Researcher: How does a nanobody grip a patch where aromatic and aliphatic side chains lie mixed with charged ones? Greasy groups need burying, while charges need partners or water. The target is a putative conjugal transfer protein from an unclassified Marinobacter.

Target sequence: MLKTVTTALLMFTSMHVSADYPDCASEAAAEYSVPDKVFHALVLEAQANWEGKRNHHGPMGLYDLIIPIAADGVDAPESAVRSDPCVNYQAAAWWLMNQAGGNERDIWDAVATYYHGHKERDSYPMRDRVRAIYEQL

Starting nanobody: QVQLQESGGGLVQAGGSLRLSCAASGTTEIPYATGWYRQAPGKERELVAGIFSDGKTYYADSVKSRFTISRDNAKNTVYLQMNSLKPEDTAVYYCAAFFSPSGEDVYWGQGTQVTVSS

In silico complex, binder last:
């Protein structure tokens, strides 16, 4: 019985990768006009590589530099951006669309700027990881 | 290697002004952002002002209208003009150059002391 429930939970969890994509993350994407599947991929990349990293905060793993700026952008206290997961999602969505230029450019160029800045580079490994996740959703 | 040198700190009376400079060397690349931070004894370092490569600026509420950040690309230098200084502005001021928003590729200066006497 418990083994069967565990298997069903794992299958349910696997089929619902979106269970790690809470309603308020989807709401944040909608609020800032991020294509939902793109933001879902960004959330999964953050869960894998950025959440819990030193000097990075919340489920999106937002770096210290951007916290005060994103807080102003979403009209919330810095403490809420750090510690309230739903405000953290809003700050990330705002950053992608307003600061990284997602409202004005190709969304994948904005994802590149979101992680790498505006500098022209030989490669964009974090953008490429997000895109690979997107393609598997 | 990218190196940052702050200058312009010192002792000033309340109501006075100072201009801090952050001169970058070892690169011709414009950073994604340059930030001025400050740290008073017993307190955490806080972002005071920032300037982005596209010219957008940020100011902490505690310094809005009193401080102005600017960049001279020809000199590879970022300035913080600090007017109407208060004793609460007393701190070591640091500049930091960020070459990406993800927190990779960050360089810090050694700091310059600003002391505002009442």
């Amino acid at each position: 019985m418990l083994k069967t429930v565990t298997t069903a939970l794992l299958m349910f969890t696997s089929m619902h990768v979106s269970a790690d994509y809470p309603d308020c993350a989807s709401e944040a994407a909608a609020e800032y006009s991020v294509p939902d599947k793109v933001f879902h991929a960004l959330v999964l990349e953050a869960q894998a590589n950025w959440e819990g990293k030193r000097n990075h905060h919340g489920p999106m793993g937002l770096y210290d530099l951007i916290i005060p700026i994103a807080a102003d952008g979403v009209d919330a206290p810095e403490s809420a951006v750090r510690s309230d997961p739903c405000v953290n999602y809003q700050a990330a969505a705002w950053w992608l669309m307003n600061q990284a230029g997602g409202n004005e450019r190709d969304i994948w160029d904005a994802v590149a700027t979101y992680y790498h800045g505006h500098k022209e580079r030989d490669s964009y490994p974090m953008r490429d990881r997000v895109r690979a996740i997107y393609e598997q959703l | 290697q990218v190196q940052l040198q702050e200058s312009g700190g010192g002792l000033v009376q309340a109501g006075g002004s100072l201009r801090l400079s952050c001169a970058a060397s070892g690169t011709t690349e414009i950073p994604y952002a340059t930030g001025w931070y400050r740290q008073a004894p017993g307190k955490e370092r806080e972002l005071v002002a920032g300037i982005f490569s596209d010219g957008k600026t940020y100011y902490a509420d505690s310094v809005k209208s009193r401080f102005t950040i600017s960049r001279d690309n020809a000199k590879n230098t970022v300035y913080l003009q600090m007017n109407s200084l208060k004793p609460e502005d007393t701190a070591v001021y640091y500049c930091a150059a960020f070459f990406s928003p993800s927190g990779e590729d960050v360089y810090w200066g050694q700091g310059t002391q600003v002391t505002v006497s009442s």

Modeller: Every structure and outcome here is a computed prediction, with nothing measured in a lab. Numbering runs sequentially along each chain, without an antibody scheme. Each round is compared with the parent, the best design so far.

Researcher: The binder's F99, in CDR3, hydrogen-bonds through its backbone to target R121. Would F99L help or hurt the interaction?

Modeller: Neither, really, in the prediction, so the parent stays. L99 keeps that bond, which probably explains the tolerance: a backbone contact needs no aromatic ring.

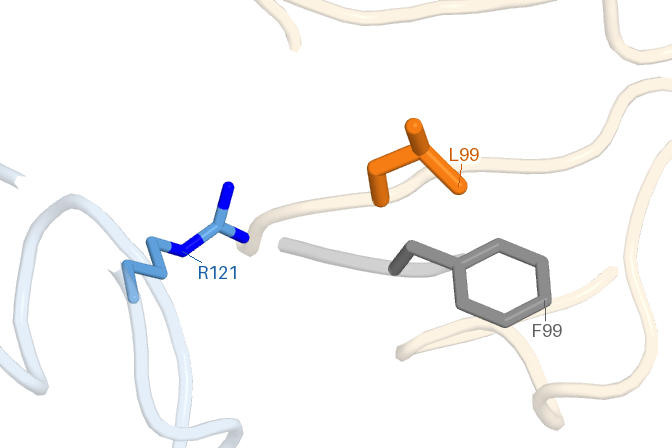
F99L beside target R121, with the old side chain gray, the new one orange and target residues blue. Here and below, any dashes link polar atoms that lie close in one sampled model; the text counts only contacts that most of the models share.

Researcher: Its neighbour F98 packs against target Y63 and L65. Is F98D affinity-enhancing, affinity-reducing or affinity-neutral?

Modeller: Affinity-neutral, as modelled, and it is not kept. Aspartate only grazes those residues, but the pose shifts and binder D105 forms salt bridges with target K119 and R121. These may offset the lost packing.

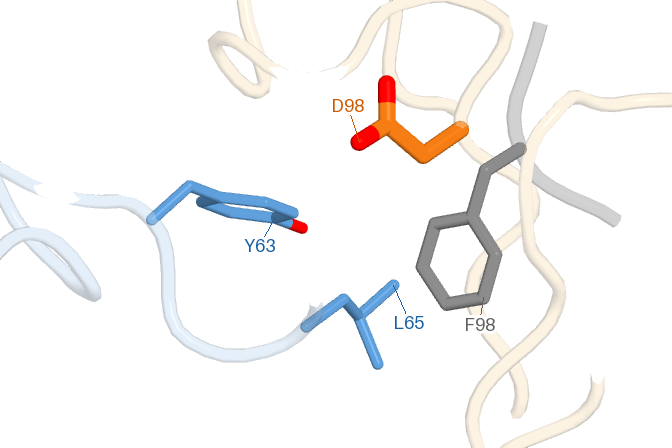
F98D with target Y63 and L65.

Researcher: S102, in CDR3, lies against target W50 and Y115 and hydrogen-bonds to H56 and the Y115 backbone. How would S102Y change engagement?

Modeller: It leaves predicted engagement about unchanged. Tyrosine adds packing on target H56, G61 and Y114, and hydrogen bonds to Y114 and the M60 backbone. However, the bond to Y115 goes, as does binder E29's salt bridge with target K119. The gains and losses may cancel, and serine stays.

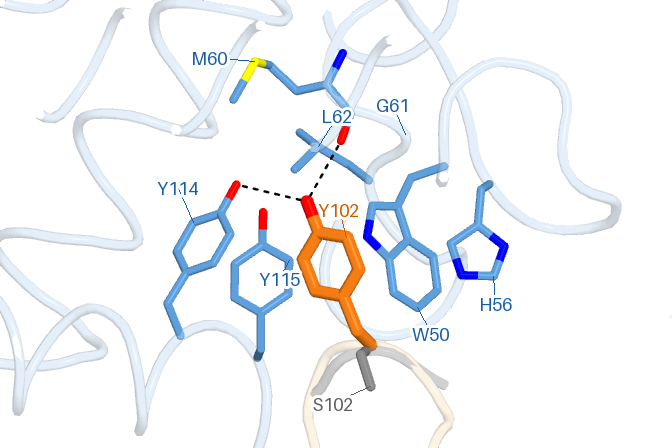
S102Y among target W50, H56, M60, G61, Y114 and Y115.

Researcher: Consider P101A/S102I. Beside that serine, the proline rests on target W95 and the stretch from Y114 to G117. Does the pair raise, lower or preserve binding?

Modeller: It is predicted to preserve it, so the parent stands. The pose shifts, and A101 packs only on W95 while gaining a backbone hydrogen bond with Y114. I102 fits against target W50, L62, Y114 and Y115, perhaps making up for the smaller alanine.

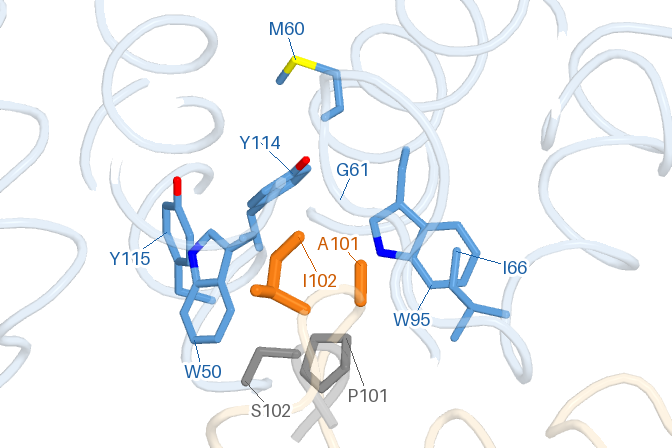
P101A/S102I near target W50, W95, Y114 and Y115.

Researcher: Y58, in CDR2, contacts target P68, I69 and D72, and F98 still sits on Y63 and L65. Could Y58F/F98Y weaken the interaction?

Modeller: Unlikely; predicted binding stays similar, and neither mutation is kept. F58 retains only P68, while Y98 keeps its packing and adds a hydrogen bond to Y63. One hydroxyl may compensate for the other, though the pair cannot establish that.

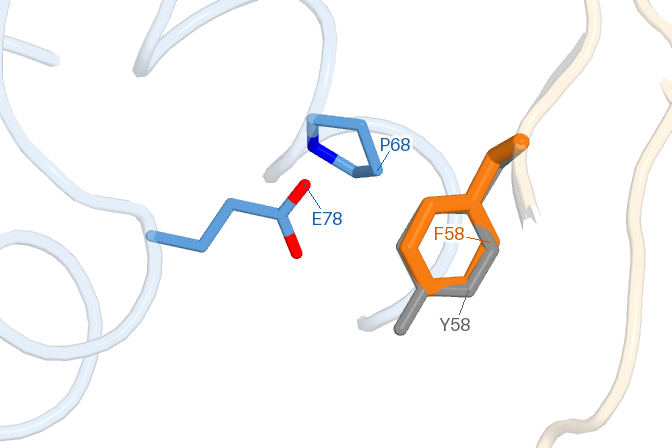
Y58F with target P68 and E78, the old binder laid onto the new pose.

Researcher: Tell me whether F98M, replacing that same ring on target Y63 and L65, leaves binding better or worse than the parent's.

Modeller: Better, by the prediction, and F98M becomes the parent. Methionine keeps both contacts and reaches target I66. Binder S102 also gains a backbone hydrogen bond with target Y115, and D105 pairs with R121. A flexible nonpolar chain plausibly fits this surface more closely than a rigid ring or a short acid.

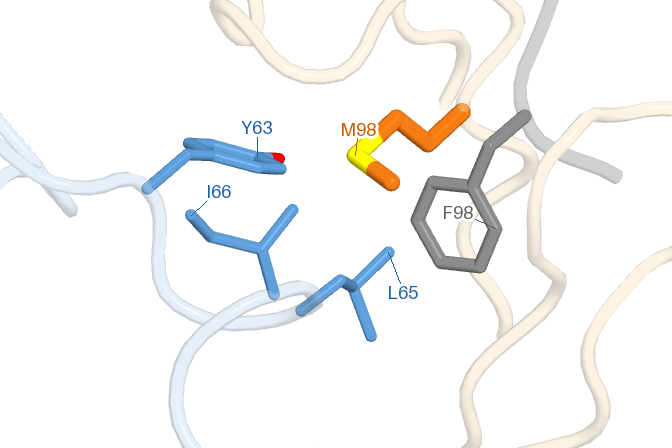
F98M against target Y63, L65 and I66.

Researcher: In CDR3, G103 only brushes target H56 and Y63, while V106 packs on Y63. Would G103W/V106T help or hurt?

Modeller: Hurt, the model predicts, so both are dropped. W103 reaches target W50 and T106 still meets Y63, but binder residues 99 to 101 lose contacts with target R121, H116 and G117. Replacing glycine may distort the loop, though the threonine could share the blame.

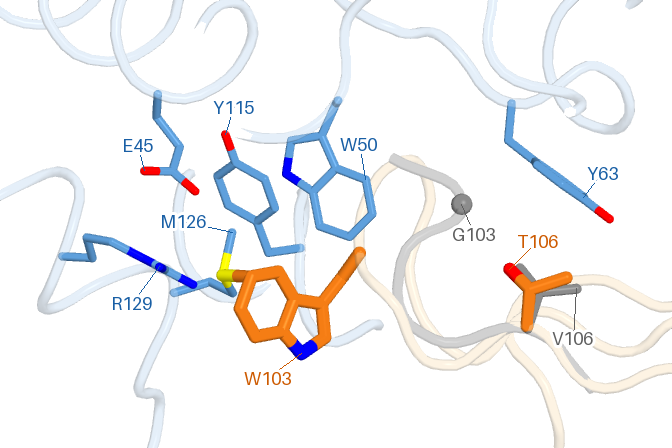
G103W/V106T near target W50, Y63, Y115 and M126, the old binder laid onto the new pose.

Researcher: The parent has F99's backbone bonded to target R121 and V106 on Y63. How would you categorise F99W/V106K?

Modeller: Affinity-reducing in the prediction, so the parent holds. K106 still touches Y63, but W99 loses the R121 bond and makes only glancing contact. Binder M98 also leaves target I66. Either the larger ring or the new charge might unsettle CDR3.

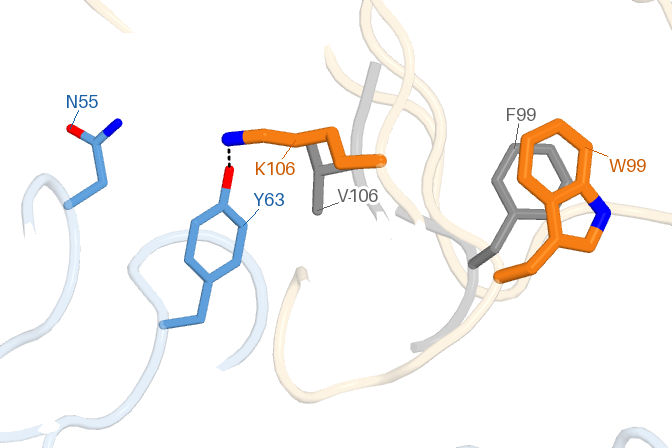
F99W/V106K with target N55 and Y63.

Researcher: A33, in CDR1, scarcely reaches target L65. How would A33F change engagement?

Modeller: It strengthens predicted engagement by a large margin, and joins F98M in the parent. F33 packs on target I69, while binder F52 picks up W95 and Q99. The ring likely fills a hydrophobic gap that alanine leaves open, outweighing the loss of a few CDR3 contacts.

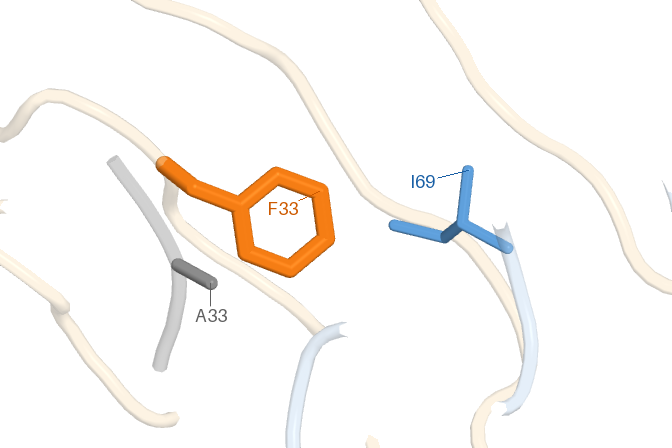
A33F against target I69.

Researcher: With that ring now on target I69, does F33I raise, lower or preserve binding?

Modeller: It lowers computed binding, and phenylalanine stays. Isoleucine touches target W95 instead of I69, and binder P101 loses H116. Being hydrophobic seems insufficient here; the ring's reach or flat shape probably matters.

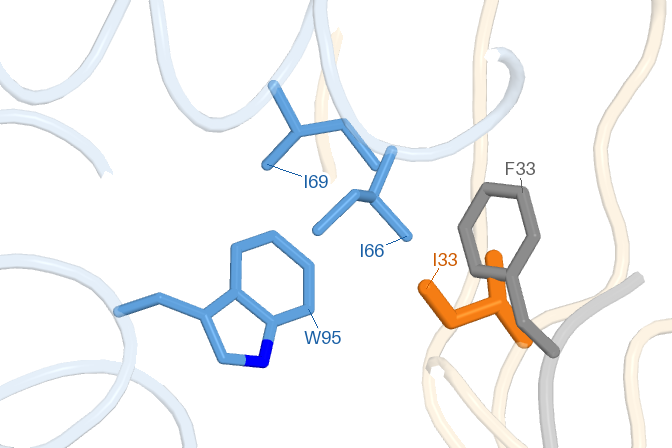
F33I among target I66, I69 and W95.

Researcher: F52, in CDR2, packs on target I69, W95 and Q99, while F99 now only skims H116 and R121. Could F52D/F99W weaken the interaction?

Modeller: Yes, the prediction is that it does, and the pair is discarded. W99 finds target K119, but D52 has no lasting contact, and binder E29 loses its salt bridge with K119. Removing a ring from a greasy patch is a plausible cost, although F99W appears in both this weaker pair and the earlier one.

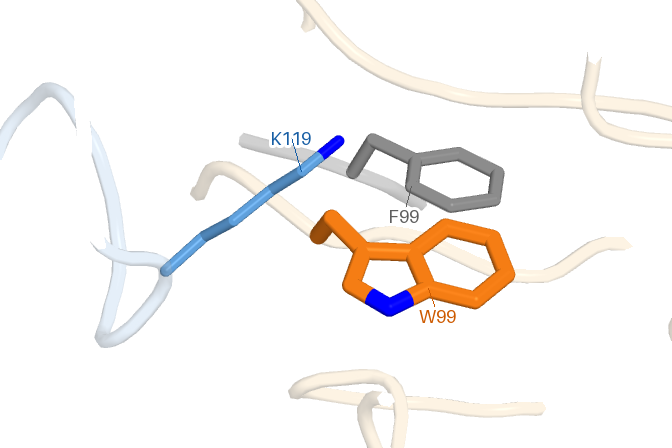
F99W beside target K119.

Researcher: The binder's D54, in CDR2, rests against target H118. Is binding better or worse with D54Q?

Modeller: Neither; modelled binding looks about equal, and aspartate remains. Glutamine keeps the H118 contact, suggesting that it does not depend on a negative charge.

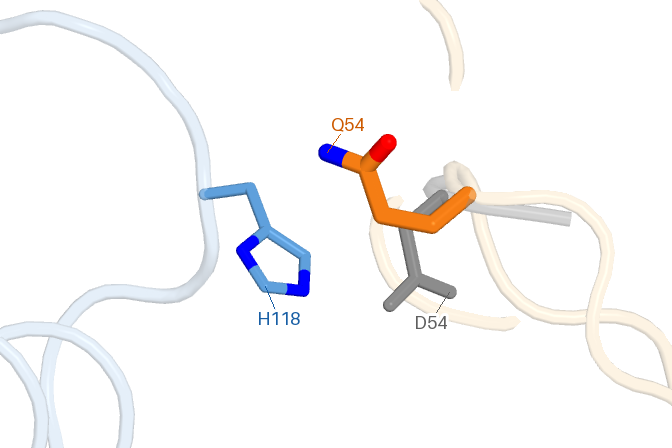
D54Q beside target H118.

Researcher: F52 still spans target I69, W95 and Q99, and G103 hardly meets Y63. Would F52Y/G103T help or hurt?

Modeller: Hurt, and the predicted loss is large, so neither is kept. Y52 holds W95 and hydrogen-bonds to Q99 but loses I69, while T103 adds almost nothing. Binder S53 loses its hydrogen bond to target H118, and E104 switches its salt bridge from target K53 to R54. The hydroxyl may displace the ring, or threonine may strain the loop; the two cannot be separated.

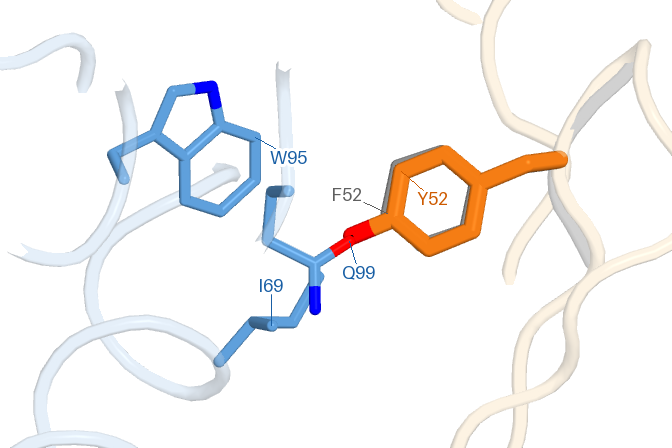
F52Y with target I69, W95 and Q99.

Researcher: E104, in CDR3, packs on target W50 and forms a salt bridge with K53. Which category does E104L fall into?

Modeller: It is computed to be affinity-neutral, so glutamate stays. Leucine keeps W50 and gives up the salt bridge. That ion pair may be worth little, since charges pay to shed water when they meet.

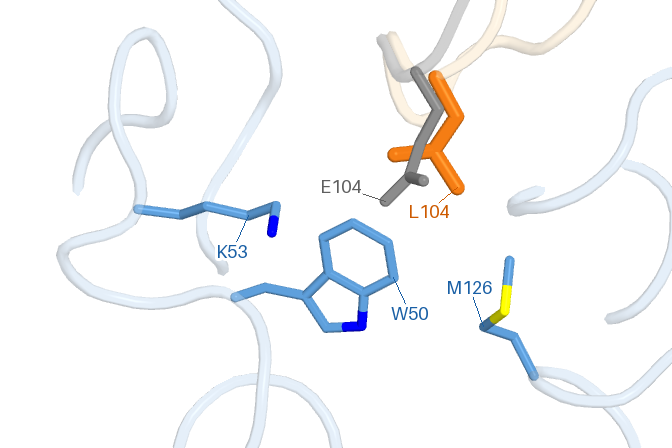
E104L near target W50, K53 and M126.

Researcher: P31, in CDR1, has no consistent target contact, and S100, in CDR3, packs on target H116. How would P31F/S100G change engagement?

Modeller: It strengthens modelled engagement, and both mutations enter the parent. F31 has no consistent contact either, and G100 only grazes the target. Binder P101 regains target W95 but loses Y115, and M98 loses Y63 and I66. These contacts do not explain the gain. Altered loop shape is a possibility, and neither mutation can be credited alone.

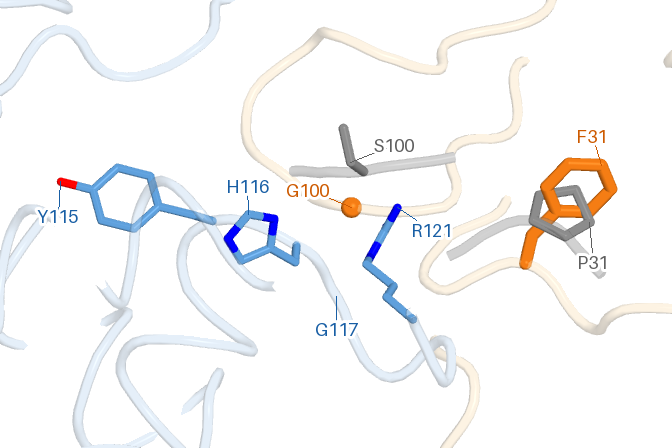
P31F/S100G, shown with target Y115, H116, G117 and R121.

Researcher: G100 lies loosely beside target Y115, H116, G117 and R121. Does G100F raise, lower or preserve binding?

Modeller: It preserves predicted binding, and the parent is retained. F100 packs on H116 and R121, but binder Y32 and P101 lose target W95, and Y58 loses P68. The ring seems to trade one set of contacts for another.

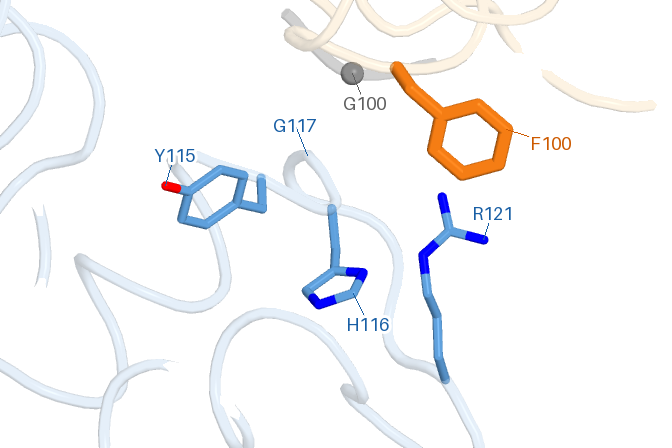
G100F with target Y115, H116, G117 and R121.

Researcher: Which design comes out best overall?

Modeller: The one carrying P31F/A33F/F98M/S100G. It is predicted to bind far better than the starting nanobody, and the model is confident in its interface.

Final sequence: QVQLQESGGGLVQAGGSLRLSCAASGTTEIFYFTGWYRQAPGKERELVAGIFSDGKTYYADSVKSRFTISRDNAKNTVYLQMNSLKPEDTAVYYCAAMFGPSGEDVYWGQGTQVTVSS

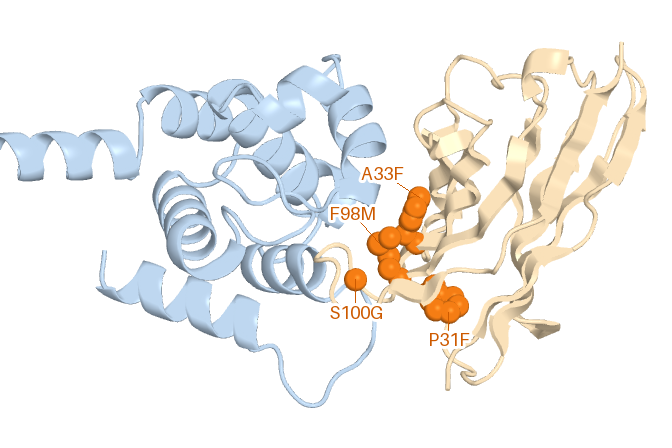
The whole final complex, with the target pale blue, the binder pale orange and side chains that differ from the start as orange spheres.

Researcher: What does this target want from a binder?

Modeller: The predictions favor nonpolar cover over the target's L65, P68, I69 and W95. The clearest preferences are phenylalanine at binder position 33, against I69, and flexible methionine at 98, against L65. Binder Y32, F52 and P101 gather on W95, while Y58 and framework L47 cover P68 and I69. Framework Y37 and W108 add packing on L65, though these framework positions are untested.

In CDR3, S102 meets target W50, H56 and Y115, and V106 covers Y63. F31 and G100 are favored as a pair. Binder E29, R45 and E104 form salt bridges with target K119, D64 and K53 respectively, but the charge at 104 appears dispensable, as does that of binder D54.

The predictions argue against alanine or isoleucine at binder position 33. They also counsel caution over polar replacements for F52, tryptophan at 99, and replacing G103 or V106, although that evidence comes only from paired mutations. Larger side chains at 100 or 102 add contacts without a predicted gain, so bulk seems best spent on the hydrophobic patch around the target's I69.